An isoleucine flanked by aspartates on a helix marks the binding site of this target, a YozE SAM-like domain-containing protein from Bacteroidota. The binder is a nanobody, numbered sequentially along its chain. Every structure and binding effect here is a computed prediction, with no experimental measurement behind it.

Target: MDSIVEVLNSIKQRPAMYIGRDSISCLKAFLDGWYFRNPTGVVDTDVMNKFQDWTEKKYSTKSSKSWSDILLYNSQDESKALELFFKDFDEFIDNHKLDG

Starting nanobody: EVQLVESGGGLVQPGGSLRLSCAASGFTSIYRQMAWFRQAPGKEREGVSGILRVSSRTYYADSVKGRFTISSDNAKNTVYLQMNSLRPEDTAVYYCARASSLTSMTLDPENYKYWGKGTLVTVSS

Predicted starting complex, target first:
């Protein structure tokens, strides 16, 4: 089965292998392309929607910006935004309650 | 607070089987990798098997492949290790652990924050 969380685990360990650069925009494009290839085969498709909502709350934004644009705006640097993404995603996952 | 409690250890003869359980409590995400480790007297703690519950992806140390099976019951927040064809060298204290961050398939203990107290498995005639 395909998992967004599993792919993010792999990308965090070896970013150059998967996305070529330390860039949040490259990560976003990679994930979008990866998902579109086999959307029905992904077991955790809602995790990024929940992360989007969590990010909007954390940064107090009501705009239509994606999580990647929100983090890029707050970091003003593609590489720093990518570092911030992995920090924020870890925080988000740890605050996610077990679904009964 | 996350707590992990192992059970199912005991004394068994070579060739026998045991099933270990790890009951997790507190806020535990299915998005975090869980694993079994073991430590024999005089040896470093070593990884045995891991699972990412959200995808059901599993992995095993070479020394246990084909003999041990990791599984989960997510409704019970419990991970299992089925140990078959046990050998004297499988004698160890077995620990359940949960990862604290995004990590690839790894049995490096540095990537695990939460640990149970362990359950003793003795394989002897």
């Amino acid at each position: 089965m395909d998992s967004i969380v599993e792919v993010l685990n792999s990308i965090k360990q070896r970013p150059a292998m998967y996305i070529g650069r330390d860039s949040i925009s490259c990560l976003k494009a990679f994930l979008d392309g990866w998902y579109f290839r086999n959307p029905t085969g992904v077991v955790d498709t809602d995790v990024m929607n929940k992360f989007q909502d969590w990010t909007e709350k954390k940064y107090s934004t009501k705009s239509s910006k994606s999580w990647s644009d929100i983090l890029l705006y707050n970091s003003q640097d593609e590489s720093k935004a990518l570092e911030l993404f992995f920090k924020d995603f870890d925080e988000f996952i740890d605050n996610h309650k077990l679904d009964g | 607070e996350v707590q992990l409690v192992e059970s199912g250890g005991g004394l068994v003869q070579p060739g026998g089987s045991l099933r270990l359980s790890c009951a997790a409590s507190g806020f535990t995400s299915i998005y975090r990798q869980m694993a079994w480790f073991r430590q024999a007297p005089g040896k470093e703690r070593e990884g045995v098997s891991g699972i990412l519950r959200v995808s059901s992806r599993t992995y095993y140390a070479d020394s246990v492949k084909g003999r041990f099976t990791i599984s989960s019951d997510n409704a019970k927040n419990t991970v299992y290790l089925q140990m078959n064809s046990l050998r004297p060298e499988d004698t160890a204290v077995y620990y359940c652990a949960r990862a604290s961050s995004l990590t690839s398939m790894t049995l490096d203990p540095e990537n695990y924050k939460y640990w149970g107290k362990g359950t003793l498995v003795t394989v002897s005639s």

Each design mutates the running best, initially the starting nanobody, and is compared with it.

## Design 1

Glutamine 33 to proline and methionine 34 to isoleucine change CDR1 residues with no steady target contact. Serine 104 to proline changes a CDR3 residue that grazes target Asn9 and Gln13. True or false: together they would impair recognition?

Result: True, predicted recognition is impaired. The complex cannot be modelled reliably, and no single mutation can be blamed.

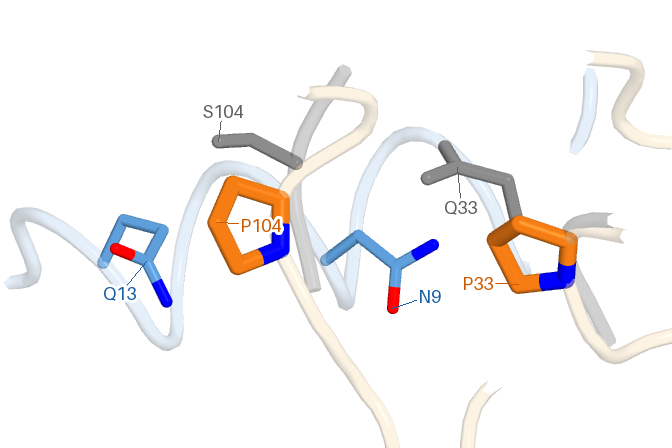
Serine 104 to proline and glutamine 33 to proline near target Asn9 and Gln13, with old side chains gray, new ones orange and target residues blue. Here and below, any dashes link polar atoms that lie close in one sampled model; some don't hold up in repeat predictions, and the text doesn't count them.

## Design 2

Ser100 in CDR3 brushes target Asp94. Is serine 100 to leucine harmful or helpful?

Result: Harmful, by prediction, and the binding geometry becomes uncertain. A larger, greasy side chain may fit poorly beside the charged aspartate.

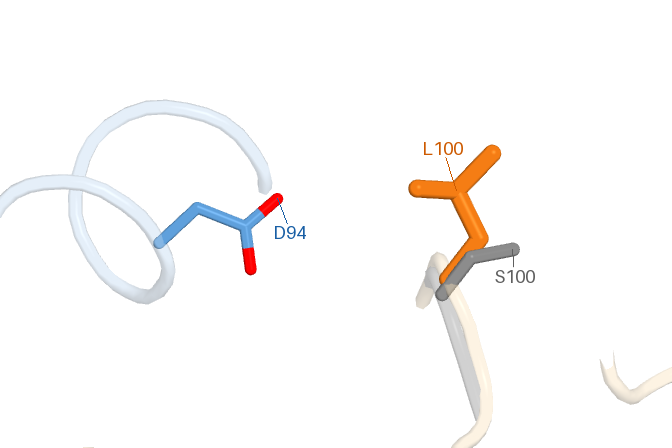
Serine 100 to leucine beside target Asp94.

## Design 3

Serine 104 to proline now comes alone, at its light contact with target Asn9 and Gln13. Is binding tighter, looser or the same?

Result: Tighter, as modelled. Pro104 rests against target Gln13, and binder Phe27 gains contact with target Asp94, Asn95 and His96. Proline restricts the backbone and may hold CDR3 in a suitable shape. This becomes the running best.

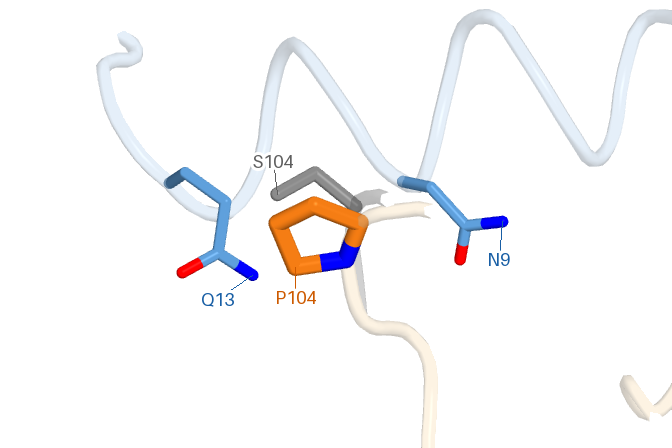
Serine 104 to proline with target Asn9 and Gln13.

## Design 4

Phenylalanine 27 to histidine alters a CDR1 ring lying along target Asp94 through Lys97. Serine 55 to leucine alters a CDR2 residue skimming target Met1, Ser3, Glu6 and Val43. Arginine 98 to serine replaces a CDR3 residue salt-bridged to target Asp94. Does the nanobody bind better?

Result: No, predicted binding is far worse, with no dependable placement. Losing the salt bridge may contribute, but the effects cannot be separated.

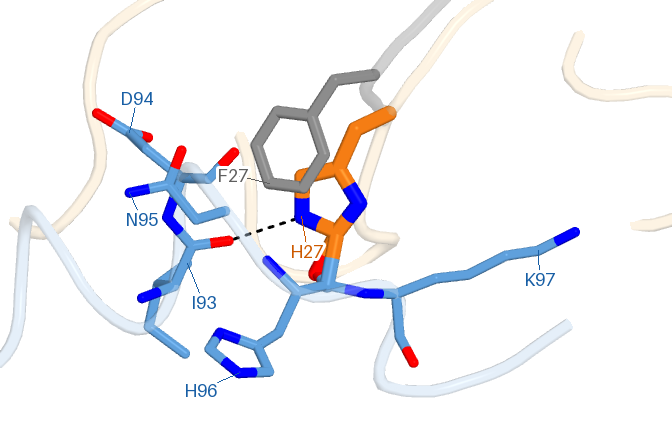
Phenylalanine 27 to histidine beside target Ile93 through Lys97.

## Design 5

Phenylalanine 27 to glycine removes that same ring. Arginine 32 to valine replaces a CDR1 residue that salt-bridges target Asp90 and Asp94, hydrogen-bonds to the Asp90 backbone and touches Ile93. Methionine 34 to isoleucine again lies off the interface. True or false: these would impair recognition?

Result: False; predicted recognition improves greatly. Gly27 only grazes target His96, Val32 keeps the Ile93 contact, and Ile34 stays clear of the target. Binder Ser29 gains a hydrogen bond to the target's Ile93 backbone, while binder Val54 and Ser55 settle against target Val5 and Glu6, respectively. Smaller side chains may let CDR1 seat more closely, though no one mutation can take the credit. All three join Pro104 in the running best.

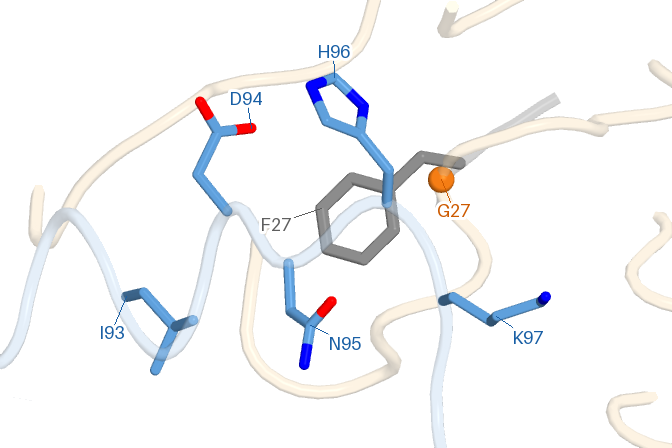
Phenylalanine 27 to glycine beside target Ile93 through Lys97.

## Design 6

Leu52 in CDR2 leans on target Val5 and Glu6. Is leucine 52 to phenylalanine harmful or helpful?

Result: Harmful, the prediction says. Phe52 keeps both partners, but binder Val54 and Ser55 lose their packing against them. The bulkier ring may prop the loop away.

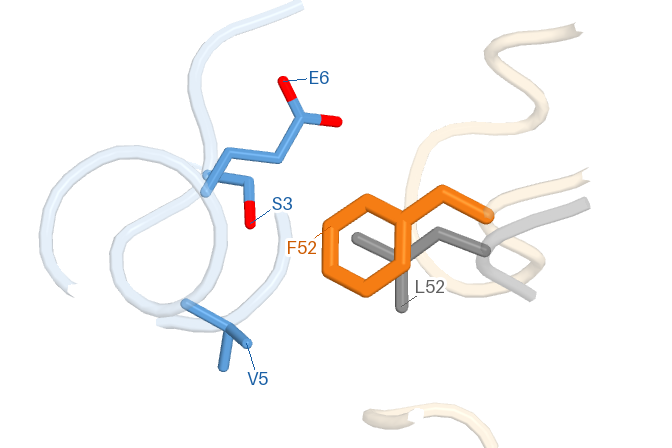
Leucine 52 to phenylalanine with target Ser3, Val5 and Glu6.

## Design 7

Gln33 in CDR1 now lightly touches target Asn9. Does glutamine 33 to proline give tighter, looser or unchanged binding?

Result: Looser, as computed. Pro33 has no lasting contact, binder Leu52 leaves target Val5, and binder Met105 leaves target Glu6. Proline may distort the backbone supporting neighbouring loops, which could also help explain design 1.

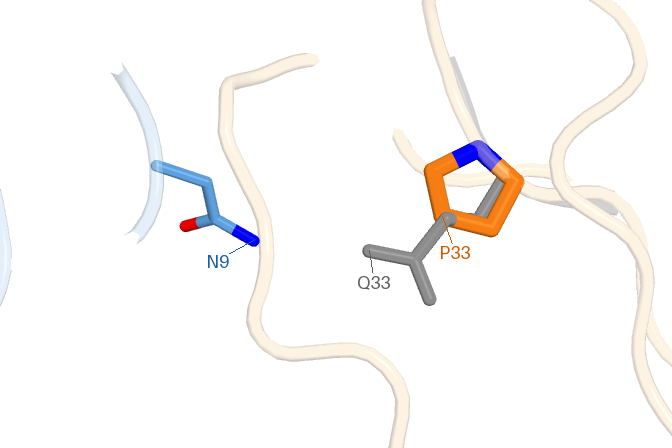
Glutamine 33 to proline near target Asn9.

## Design 8

Ser101 in CDR3 sits against target Asp90. Does serine 101 to tyrosine improve binding?

Result: No, predicted binding is worse. Tyr101 still meets Asp90, but binder Tyr114 loses its packing on target Asp94. The ring finds no new partner and may displace the rest of CDR3.

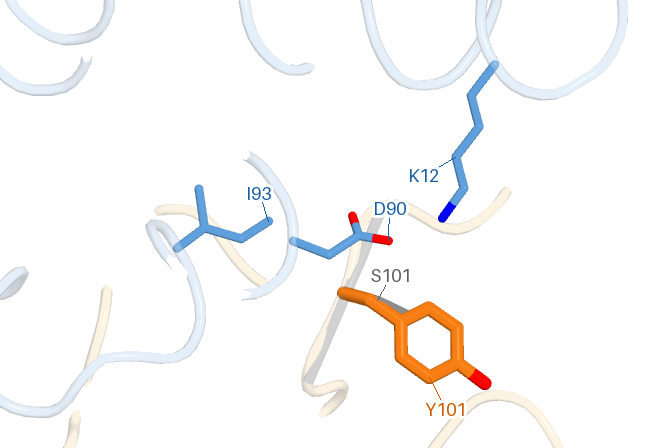
Serine 101 to tyrosine with target Lys12, Asp90 and Ile93.

## Design 9

Tyr31 in CDR1 nestles against target Val5, Val47 and Ile93. True or false: tyrosine 31 to phenylalanine would impair recognition?

Result: True, predicted recognition is greatly impaired. Phe31 keeps those partners and adds target Asp44 and Leu98, while binder Arg57 loses packing on target Glu6. The contacts do not explain so large a drop. The missing hydroxyl may matter, although it has no modelled hydrogen bond to the target.

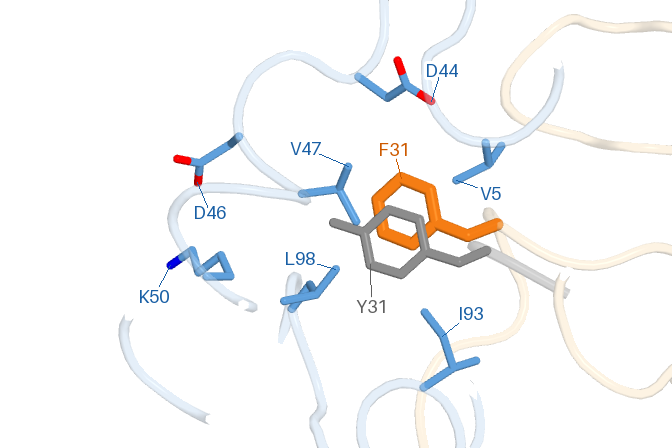
Tyrosine 31 to phenylalanine among target Val5, Asp44, Val47, Ile93 and Leu98.

## Design 10

Leu102 in CDR3 fills a pocket formed by target Leu8, Asn9, Lys12, Phe86, Phe89 and Ile93, and makes backbone hydrogen bonds with target Lys12 and Asp90. Is leucine 102 to glutamine harmful or helpful?

Result: Very harmful, by prediction. Gln102 touches only target Lys12, Phe89 and Asp90, and the backbone bonds disappear. Binder Ser29 loses its hydrogen bond, and binder Leu52 and Val54 leave target Val5. A polar amide probably suits this largely hydrophobic pocket poorly.

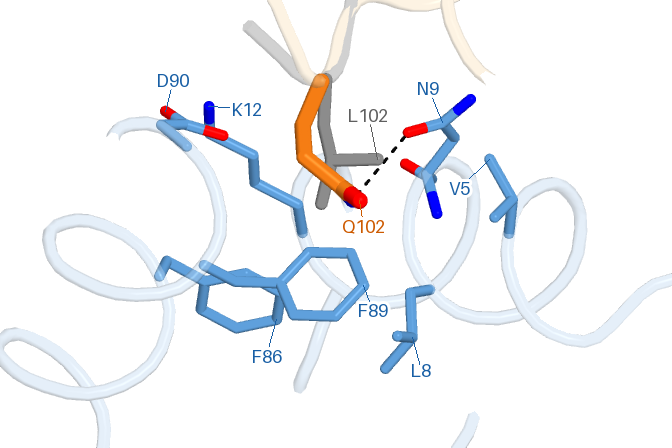
Leucine 102 to glutamine among target Leu8, Asn9, Lys12, Phe86, Phe89 and Asp90.

## Design 11

Leucine 102 to tyrosine puts an aromatic side chain at the same pocket. Is binding tighter, looser or the same?

Result: Much looser, as modelled, and no reliable arrangement emerges. Taken with glutamine, this suggests the pocket needs leucine's shape as well as its nonpolar character.

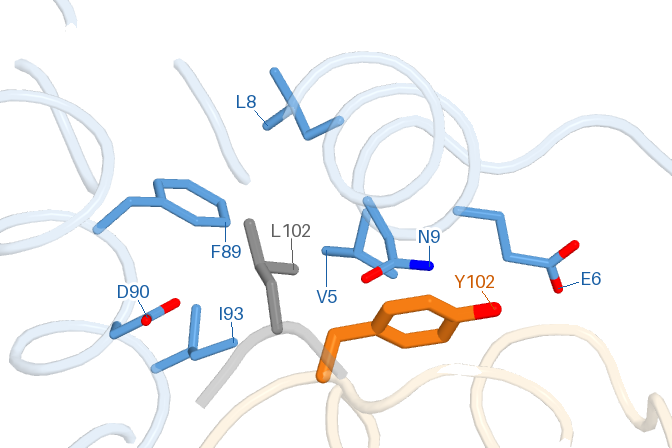
Leucine 102 to tyrosine among target Leu8, Asn9, Phe89, Asp90 and Ile93.

## Design 12

Leucine 102 to phenylalanine changes the pocket residue again. It comes with serine 55 to glutamate and CDR3's tyrosine 114 to tryptophan, whose old side chains hydrogen-bond to target Glu6 and Asp94, respectively. Does binding improve?

Result: No, it is predicted to be far worse, and the complex is uncertain. Charge repulsion from target Glu6, a crowded pocket and the loss of the tyrosine hydroxyl could each contribute.

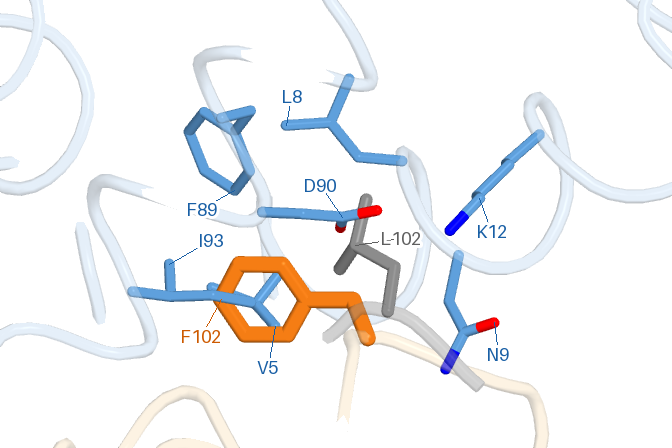
Leucine 102 to phenylalanine, laid onto the earlier design's pose, among target Leu8, Asn9, Lys12, Phe89 and Ile93.

## Design 13

Isoleucine 30 to proline changes a CDR1 residue grazing target Leu98. Arginine 57 to aspartate changes a CDR2 residue salt-bridged to target Glu6, and proline 104 to lysine changes the contact with target Gln13. True or false: these would impair recognition?

Result: True, predicted recognition suffers greatly, with no trustworthy geometry. Asp57 may repel target Glu6, and the proline gained in design 3 is gone, but neither effect is isolated.

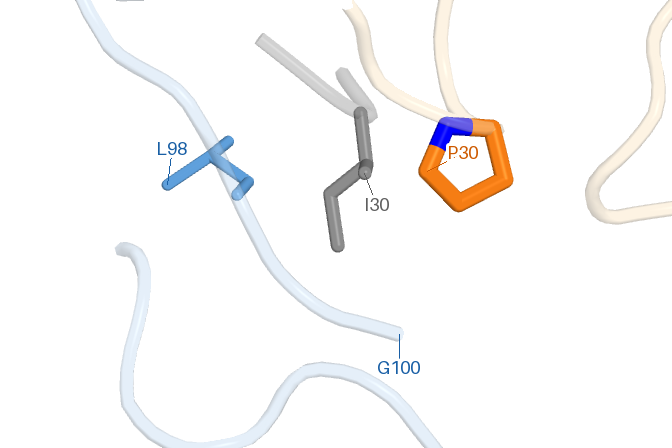
Isoleucine 30 to proline near target Leu98 and Gly100.

## Design 14

Arg57 lies against target Glu6 and pairs with its charge. Is arginine 57 to histidine alone harmful or helpful?

Result: Neither; predicted binding stays about the same. His57 keeps the packing and hydrogen-bonds to Glu6, so a hydrogen bond apparently can stand in for this salt bridge. The running best keeps arginine.

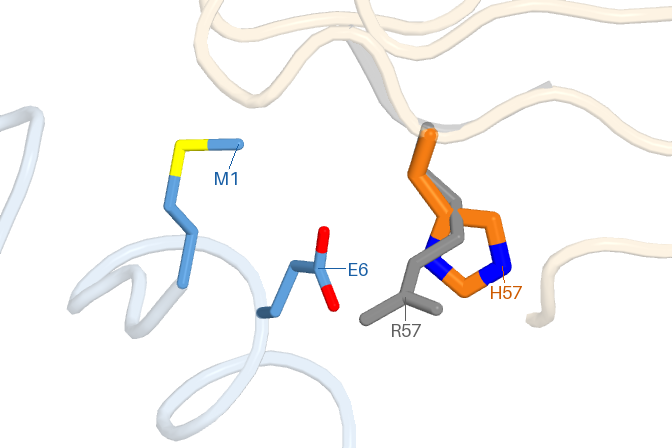
Arginine 57 to histidine with target Met1 and Glu6.

## Design 15

Threonine 28 to leucine changes a CDR1 residue brushing target His96 and Leu98. Leucine 102 to alanine shortens the pocket residue, and tyrosine 114 to phenylalanine changes the hydrogen-bond partner of target Asp94. Is binding tighter, looser or the same?

Result: Far looser, as computed, without a convincing complex. Alanine probably leaves the pocket underfilled and phenylalanine cannot make the hydrogen bond, though their shares are unknown.

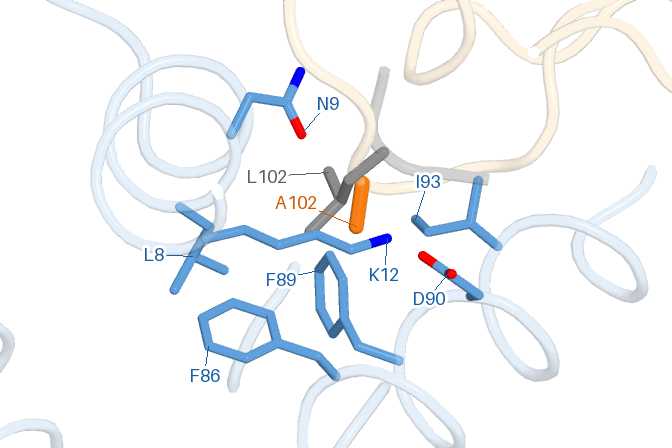
Leucine 102 to alanine among target Leu8, Asn9, Lys12, Phe86, Phe89 and Ile93.

## Design 16

Valine 32 to proline, serine 55 to histidine and tyrosine 114 to isoleucine change residues touching target Ile93, Glu6 and Asp94, respectively. Does the nanobody bind better?

Result: No, predicted binding is much worse, and its placement is unclear. A constrained CDR1, crowding near target Glu6 or the lost bond to target Asp94 could be responsible.

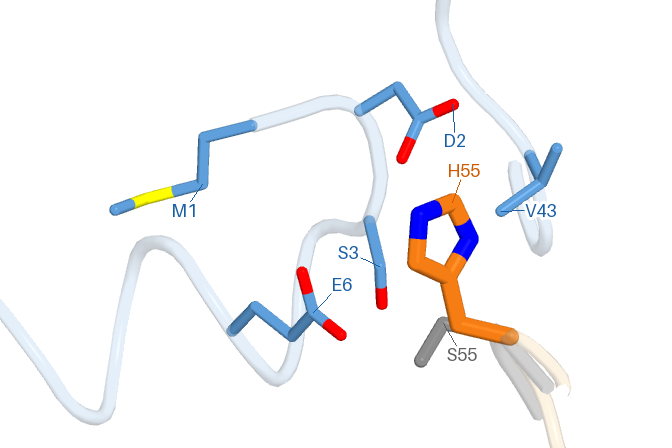
Serine 55 to histidine near target Met1, Asp2, Ser3, Glu6 and Val43.

## Design 17

Tyrosine 31 to alanine removes the ring against target Val5, Val47 and Ile93. Leucine 52 to phenylalanine enlarges the residue on target Val5 and Glu6, and valine 54 to isoleucine enlarges the one on target Val5 and Asp44. True or false: these would impair recognition?

Result: True, predicted recognition is severely impaired, and no arrangement is dependable. Phe52 was already unfavourable alone, and losing the Tyr31 ring may add to the damage.

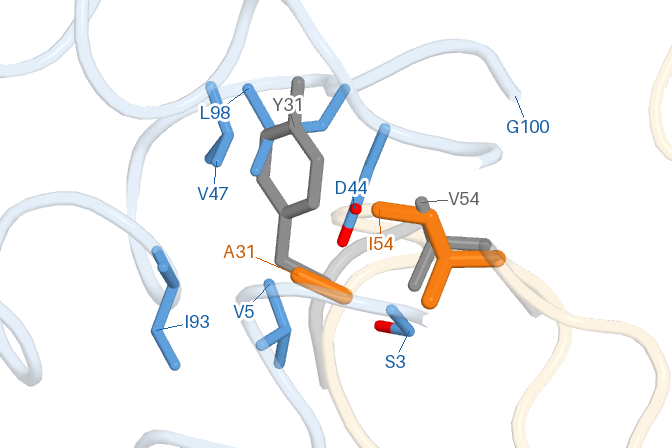
Tyrosine 31 to alanine and valine 54 to isoleucine near target Val5, Asp44, Val47 and Ile93.

## Design 18

Ser29 in CDR1 hydrogen-bonds to the target's Ile93 backbone. Is serine 29 to glycine harmful or helpful?

Result: Harmful, by prediction. Gly29 makes no steady contact, and binder Val54 leaves target Val5. Binder Arg98 picks up a hydrogen bond to the Ile93 backbone, but this apparently cannot replace the serine's hold on CDR1.

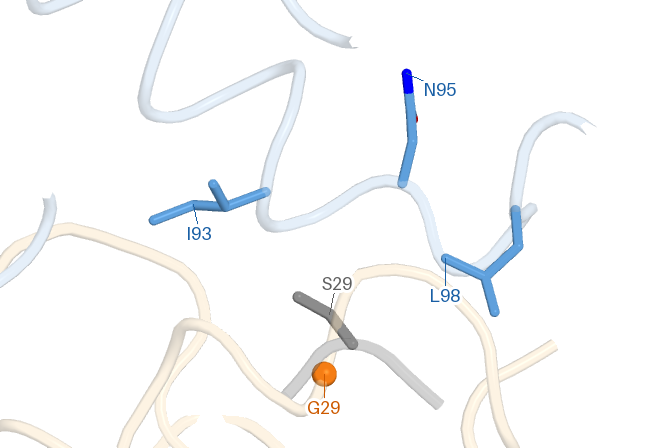
Serine 29 to glycine with target Ile93, Asn95 and Leu98.

## Design 19

Valine 32 to histidine changes the contact with target Ile93, and valine 54 to isoleucine that with target Val5 and Asp44. Methionine 105 to proline changes a CDR3 residue resting on target Glu6. Is binding tighter, looser or the same?

Result: Much looser, as modelled, with the complex left unresolved. Added bulk or a second consecutive proline in CDR3 may disturb the fit, but the cause is not isolated.

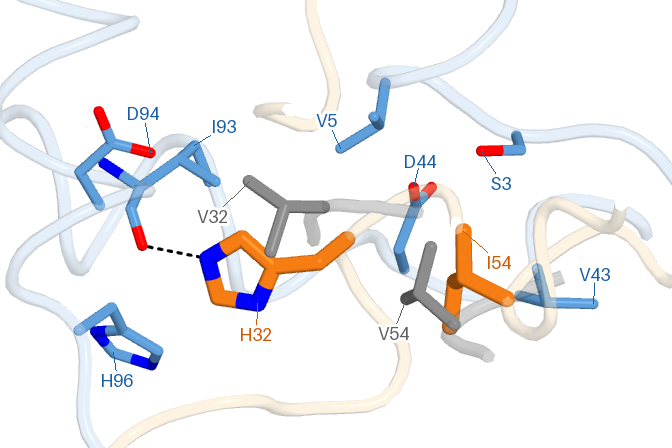
Valine 54 to isoleucine and valine 32 to histidine near target Val5, Asp44, Ile93 and Asp94.

## What the target wants

Design 5 is the overall best, carrying Gly27, Val32, Ile34 and Pro104. It is predicted to bind far better than the start, through a confidently modelled interface.

Final nanobody: EVQLVESGGGLVQPGGSLRLSCAASGGTSIYVQIAWFRQAPGKEREGVSGILRVSSRTYYADSVKGRFTISSDNAKNTVYLQMNSLRPEDTAVYYCARASSLTPMTLDPENYKYWGKGTLVTVSS

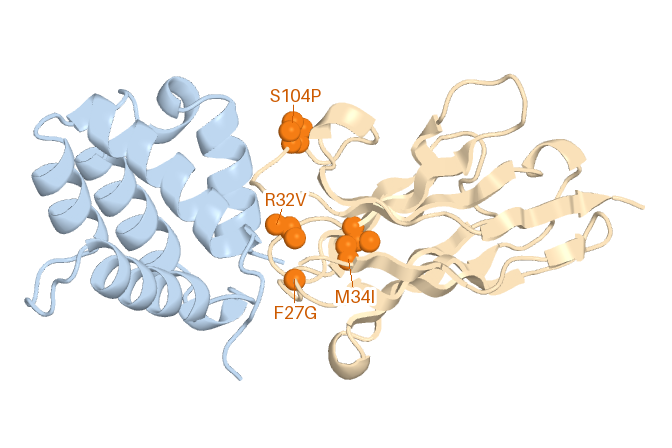
The final complex, with the target pale blue, the binder pale orange and side chains that differ from the start as orange spheres.

The predictions favor two hydrophobic anchors on the binder: Leu102 in the pocket lined by target Leu8, Phe86, Phe89 and Ile93, and Tyr31 against target Val5, Val47 and Ile93. Both seem to need a close match, since even phenylalanine is a poor substitute for Tyr31.

Around these anchors, they favor proline at binder position 104, serine at 29 to bond with the target backbone, and compact side chains at 52, 100 and 101. Gly27, Val32 and Ile34 are supported only as a group. The acidic target residues take polar partners: Glu6 meets binder Ser55 and either arginine or histidine at 57, while Asp94 meets binder Arg98 and Tyr114. The evidence for keeping Ser55, Arg98 and Tyr114 comes only from their contacts and from combined mutations.

The predictions argue against polar or aromatic replacements for Leu102, extra bulk at binder positions 52, 100 and 101, proline at 33 and, less certainly, negative charge facing target Glu6.